# Substitutions in an antibody Fv modelled against a bacterial DUF3820 protein

The starting design is an antibody Fv that sits on a bacterial DUF3820 family protein mainly through its VH loops, covering a helical surface and an adjoining loop. Every structure and binding outcome here comes from prediction, and none has been measured.

Target sequence: MQQPNPEILKELVIAQMPFGKYKGRILCDLPAYYLEWFAAKGFPEGKLGMQLATLYEIKTNGLGEILEGLKKLR

Starting design: VH: EVQLVQSGAEVKKPGASVKVSCKASGYTFKLYTIHWVRQAPGQGLEWIGGILPILGLTKYRRKFQGRVTMTADTSTSTVYMELSSLRSEDTAVYYCTRTNRKLEGLAFAYWGQGTLVTVSS VL: DVQVTQSPSSLSASVGDRVTITCRSSQSILYGDGKSYLSWYLHKPGKAPQLLIYGVSNRLSGVPDRFSGSGSGTDFTLTISSLQPEDFATYYCLQTTYQTRTFGQGTKVEIK

Modelled complex:
């Protein structure tokens, strides 16, 4: 029923920011303050917004250990 | 109008398991982490862990690792916390809680009403 | 692991008293963005914990201004400038800078 969605997680460590100050940066490597700015302002619509909000939650709710592991395997 | 509504009180024997639910409303359920906090009689608040529903991604406090399992059902906007191999010291009120992104400081702003779990022989 | 210790564990006070509760972490909770992620909660029997102060010193909307928070690094303080009957409760600090969230052990404020 509830299972981890490994595809979303894998994409966070390989997908690139498509615009803005950090265009081309891998999403999981975006600075925390940049994600905080989106959290305050509002995340973009669509898939990118979902990815950024997911990263924000991972980094701010104590879930970041998983990203460290995935970065080593890419 | 974020609301977190928990399941009712439970009485269990040592060695059993308990599964407490937390039904969320008023926000995009899958994109926010739900945390669990408990308070045993005469004790302070204790963080147990949390789950991010979109990923099913969990983090547990070390002392609960191996005994706690958190799951999420996005179709019902409900998070579950299951604690196994119950001991008398697991008697506590269990709360689900969530942060408010509008508040700096990552503070727990929204709380469920609490679920009393009593473990007695 | 970051340990968080509150002082005192309990205190007795009268309505109108100034109450000070301290929270000390075993290491700095200042994050790389220049912010410290420390919050204060009020907890009464039979009720869910209630957020009072977030980000060290910010009062949640609706919290009376007799509650104030301060501190930096490892040392933080909650002050109640003039204790009211509804303020008799147990108070907790929480750090969320690190992945493991850590509450202080609590300070019970009792009527004298």

Numbering is sequential along each chain, and binder residues are marked VH or VL.

In CDR-H2, VH Leu52, Ile54, Leu55 and Leu57 cover a largely hydrophobic patch that includes target Ile8, Leu9, Met50, Ile58, Leu63 and Ile66. Target Glu57 forms a salt bridge with VH Arg101 and hydrogen bonds with VH Thr33, while VH His35 hydrogen bonds to target Asn61. VL lies against target Thr60, Asn61 and Gly62, and places its Asp33 near target Glu36.

## The CDR-L1 rim and the base of CDR-H3

Substituting VL Tyr31 to Asp leaves predicted binding about the same, and the starting design remains the running best. Neither the aromatic ring nor the carboxylate makes a persistent target contact, which may explain the tolerance. A backbone hydrogen bond between VH Leu55 and target Asn5 disappears at no evident cost.

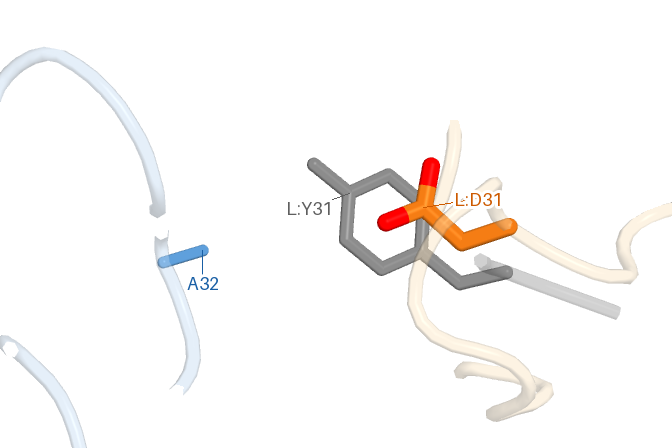
VL Tyr31 to Asp near target Ala32, with the old side chain gray, the new one orange and the target blue. Only one of the repeated predictions is pictured each time, with dashes for its possible hydrogen bonds; the text counts only contacts that most of the models share.

With VH Ala107 to Leu, the design scores below the running best. Neither residue engages the target, but the VH Leu55 bond to target Asn5 is lost, as is the hydrogen bond from VL Arg101 to the target Thr60 backbone. The added bulk may displace neighbouring loops.

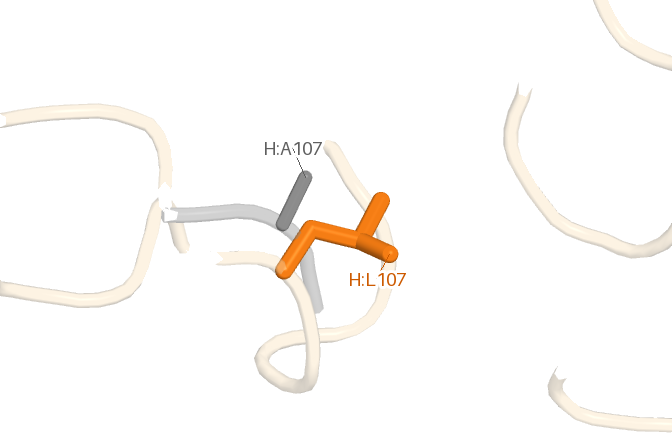
VH Ala107 to Leu, with no target residue close enough to draw.

## Basic side chains in CDR-L3 and CDR-H3

VL Arg101 to His lowers predicted affinity. Arginine hydrogen bonds to the backbone of target Thr60 and rests against Asn61, whereas histidine only grazes target Asn61 and Gly62. The shorter side chain probably cannot span the gap.

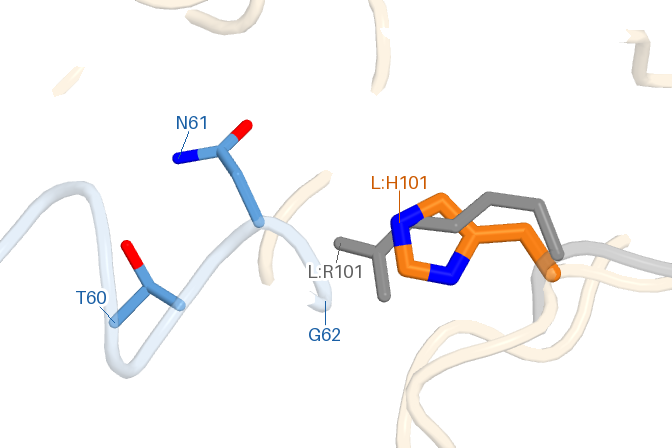
VL Arg101 to His beside target Thr60, Asn61 and Gly62.

The design carrying VH Lys102 to Ile is predicted to bind more weakly. Lysine makes only glancing contact with target Ala40, and isoleucine makes no consistent contact, so the contacts say little about the cause.

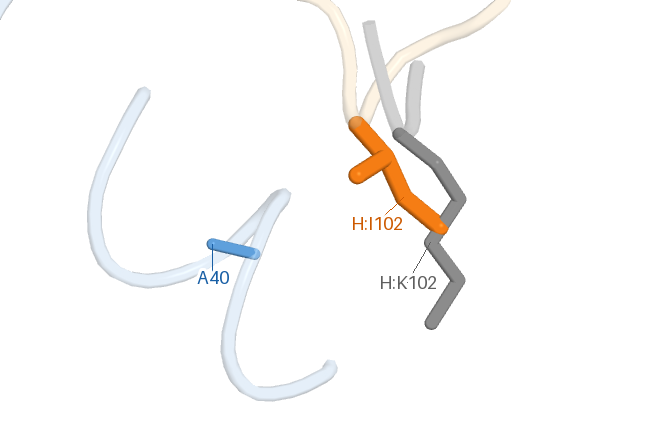
VH Lys102 to Ile near target Ala40.

Predicted binding is also weaker for VH Lys102 to Val. The marginal contact with target Ala40 again disappears. Both replacements are hydrophobic and β-branched, which suggests that the loop benefits from lysine's charge or flexibility.

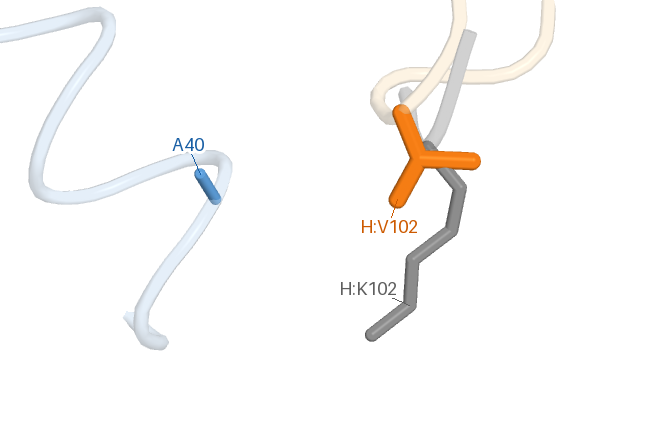
VH Lys102 to Val near target Ala40.

VH Arg101 to Met scores far below the running best. Arginine lies against target Phe43, Tyr56 and Glu57 and pairs with the Glu57 carboxylate; with methionine, the Fv cannot be placed reliably on the target. Loss of the charge is a plausible cause, though there are no dependable new contacts to compare.

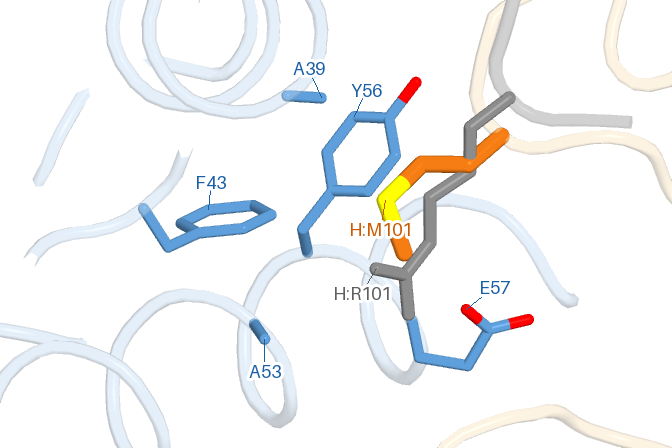
VH Arg101 to Met with target Ala39, Phe43, Ala53, Tyr56 and Glu57.

On substituting VH Arg101 to Lys, the modelled interface deteriorates. Lysine keeps the salt bridge and the packing against target Phe43 and Tyr56, and adds a backbone hydrogen bond with Tyr56. Elsewhere, VH Thr99 gains a hydrogen bond to target Asn61, while VH Ile54 leaves target Ile8. Charge thus seems to supply only part of what arginine offers, and its flat guanidinium may better suit the aromatic surroundings. No substitution so far is carried forward.

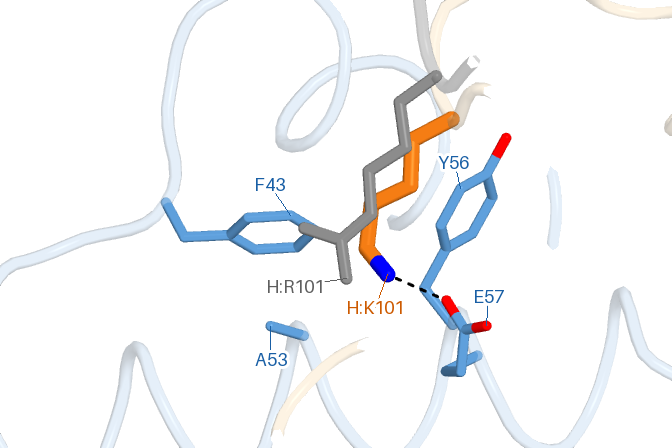
VH Arg101 to Lys with target Phe43, Ala53, Tyr56 and Glu57.

## CDR3 positions behind the contact surface

VL Thr96 to Ser is predicted to bind more tightly and becomes the running best. Neither residue holds a target contact, so the effect appears indirect, perhaps because removing a methyl group lets the loops settle differently. VH Thr33 and VL Arg101 both gain hydrogen bonds to target Asn61, the latter in place of packing. The VH Leu55 bond to target Asn5 is lost, along with the packing of VH Arg101 against target Glu57.

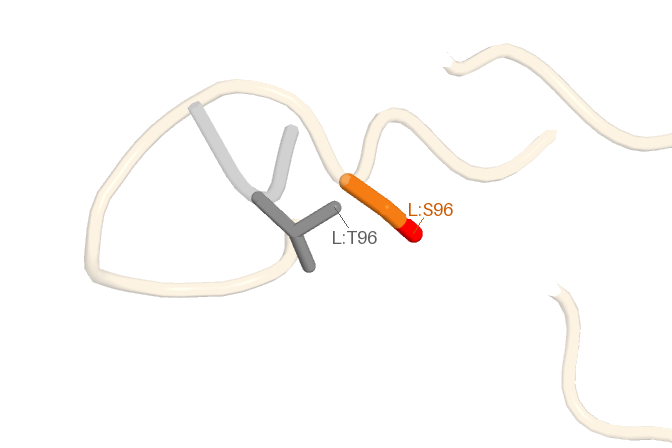
VL Thr96 to Ser, with no target residue within drawing range.

In this new background, VH Ala107 to Leu makes predicted binding much weaker. The position still has no lasting target contact, but the newly gained bonds to target Asn61 vanish and VH Arg101 loses contact with target Ala39. A salt bridge from VH Lys59 to target Glu65 and renewed VH Arg101 packing against target Glu57 do not compensate. Both backgrounds point to limited room here.

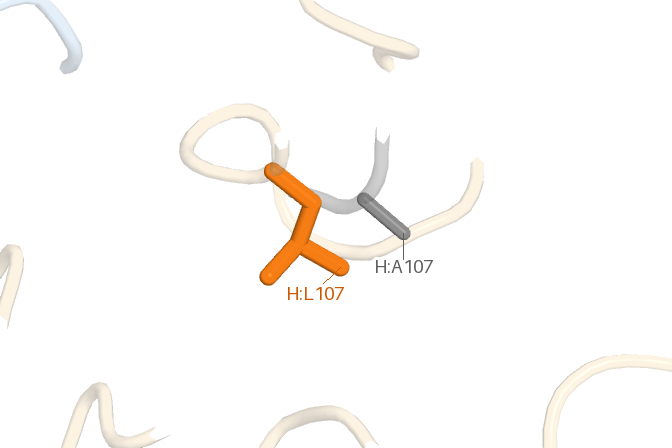
VH Ala107 to Leu in the VL Ser96 background, with no target residue near enough to show.

Predicted affinity is lower with VL Thr100 to Ser. Neither side chain engages the target, although VH Leu57 loses its packing against target Ile58. The contacts do not explain why trimming a methyl group has the opposite effect to that at VL position 96.

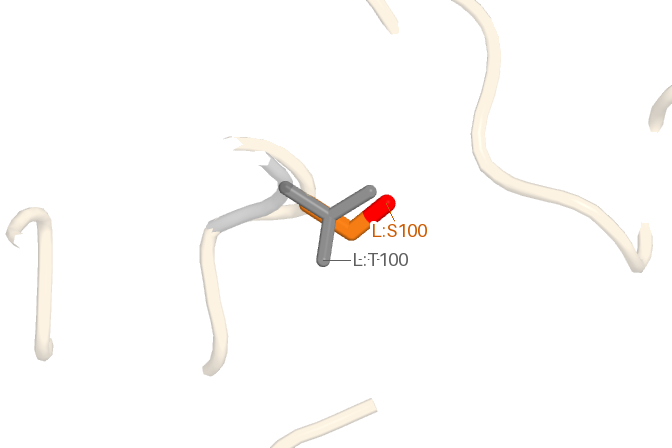
VL Thr100 to Ser, with no target residue close enough to appear.

## CDR-H1 against target Glu57 and Asn61

The design with VH Thr33 to Ile scores below the running best. The backbone hydrogen bond to target Glu57 survives, but the hydroxyl's bonds to target Glu57 and Asn61 are gone, leaving isoleucine packed against both. In CDR-H2, VH Leu52 also loses contact with target Leu63, and VH Leu57 with target Ile58.

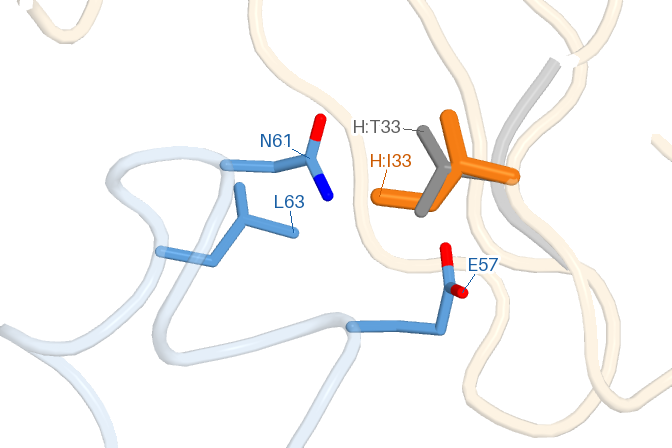
VH Thr33 to Ile beside target Glu57, Asn61 and Leu63.

VH Tyr32 to Asn gives far weaker predicted binding. Tyrosine only brushes target Glu57, yet its replacement leaves no trustworthy model of the complex. The ring may support the shape of the binding loops, a role that target contacts would not reveal.

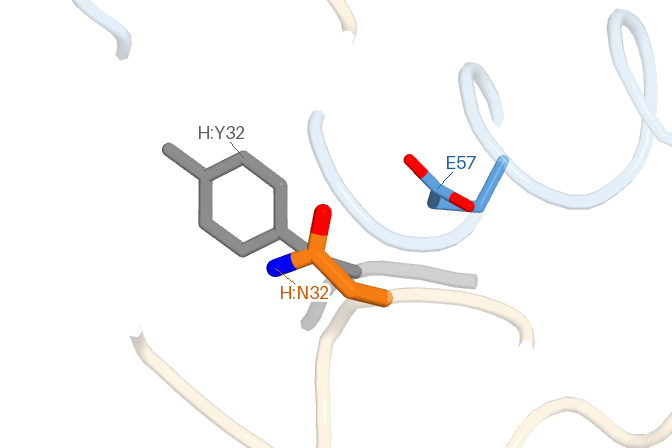
VH Tyr32 to Asn near target Glu57.

With VH Thr33 to Met, the modelled interface improves, and the substitution joins VL Ser96 in the running best. Methionine retains the backbone bond to target Glu57 and the packing against Asn61, and extends to target Leu63. VH Lys59 gains a hydrogen bond to the target Gly62 backbone as VL Gln99 loses contact with that residue. VL Tyr98 now bonds to target Glu36 and rests on Thr60. Isoleucine and methionine both forfeit the hydroxyl, so the difference probably lies in shape, with the longer, unbranched chain reaching the hydrophobic patch without disturbing CDR-H2.

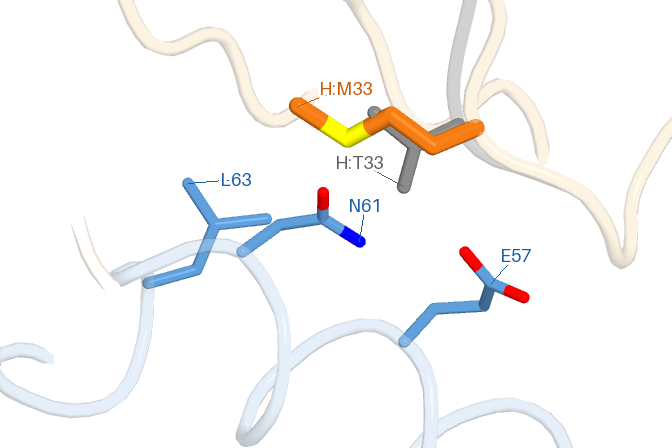
VH Thr33 to Met beside target Glu57, Asn61 and Leu63.

Predicted affinity is much lower after substituting VH His35 to Tyr. Tyrosine still hydrogen bonds to target Asn61 and adds packing against it. However, VH Leu52 separates from target Leu63, and the bonds from VH Lys59 to target Gly62 and from VL Tyr98 to target Glu36 break. Although VH Met33 gains contact with target Glu57, the larger ring seems to distort the surrounding fit.

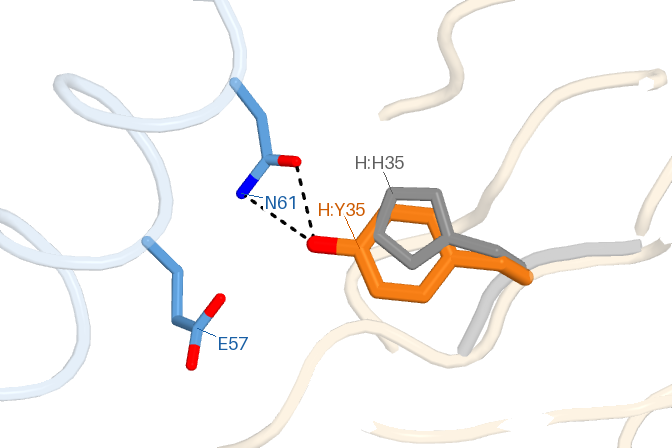
VH His35 to Tyr with target Glu57 and Asn61.

## CDR-L3 near target Thr60

VL Thr97 to Asp makes predicted binding stronger and is retained. Old and new residues alike only skim target Thr60, and the changes occur nearby. VL Tyr37 and Tyr98 pack against target Glu36, VL Tyr98 forms a backbone-to-backbone hydrogen bond with target Asn61, and VL Asp33 no longer sits near the like charge of target Glu36. Aspartate may therefore act by repositioning the VL loops.

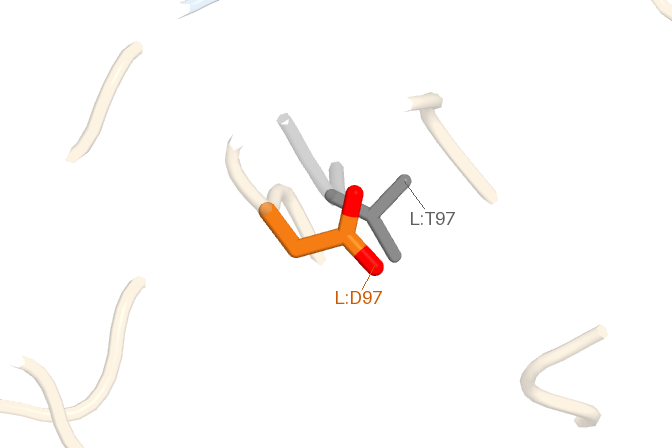
VL Thr97 to Asp, with no target residue close enough to draw.

## The assembled interface

The best design overall combines VH Thr33 to Met, VL Thr96 to Ser and VL Thr97 to Asp. It scores far above the starting design, and its interface is modelled with confidence.

Final design: VH: EVQLVQSGAEVKKPGASVKVSCKASGYTFKLYMIHWVRQAPGQGLEWIGGILPILGLTKYRRKFQGRVTMTADTSTSTVYMELSSLRSEDTAVYYCTRTNRKLEGLAFAYWGQGTLVTVSS VL: DVQVTQSPSSLSASVGDRVTITCRSSQSILYGDGKSYLSWYLHKPGKAPQLLIYGVSNRLSGVPDRFSGSGSGTDFTLTISSLQPEDFATYYCLQSDYQTRTFGQGTKVEIK

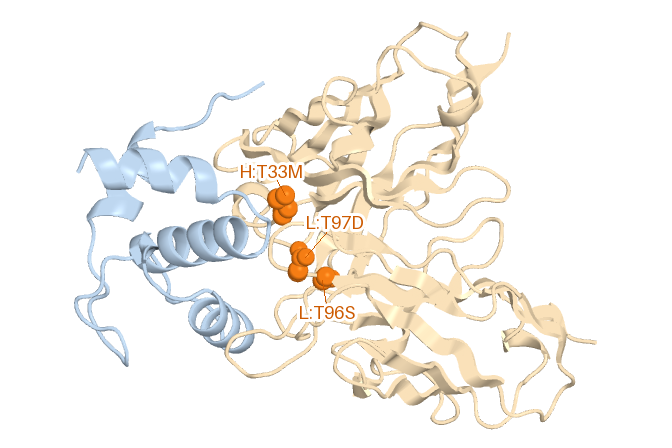
The final complex, with the target pale blue, the binder pale orange and the substituted side chains as orange spheres.

The predictions favor a binder that covers the hydrophobic patch with aliphatic side chains at VH positions 52, 54, 55 and 57, joined by long, unbranched methionine at VH 33. Arginine is preferred at VH 101, where it pairs with target Glu57 and lies against Phe43 and Tyr56. Target Asn61 is best served by hydrogen bonds from VH His35 and VL Arg101. VL Tyr37 and Tyr98 engage target Glu36, and serine at VL 96 and aspartate at VL 97 appear to help the interface indirectly.

The models disfavor extra bulk at VH 35 and 107, shorter replacements for either Arg101, β-branched hydrophobic residues at VH 33 and 102, and trimming VH Tyr32 or VL Thr100. Several of these positions hardly meet the target, so a lack of contact does not make a residue free to change.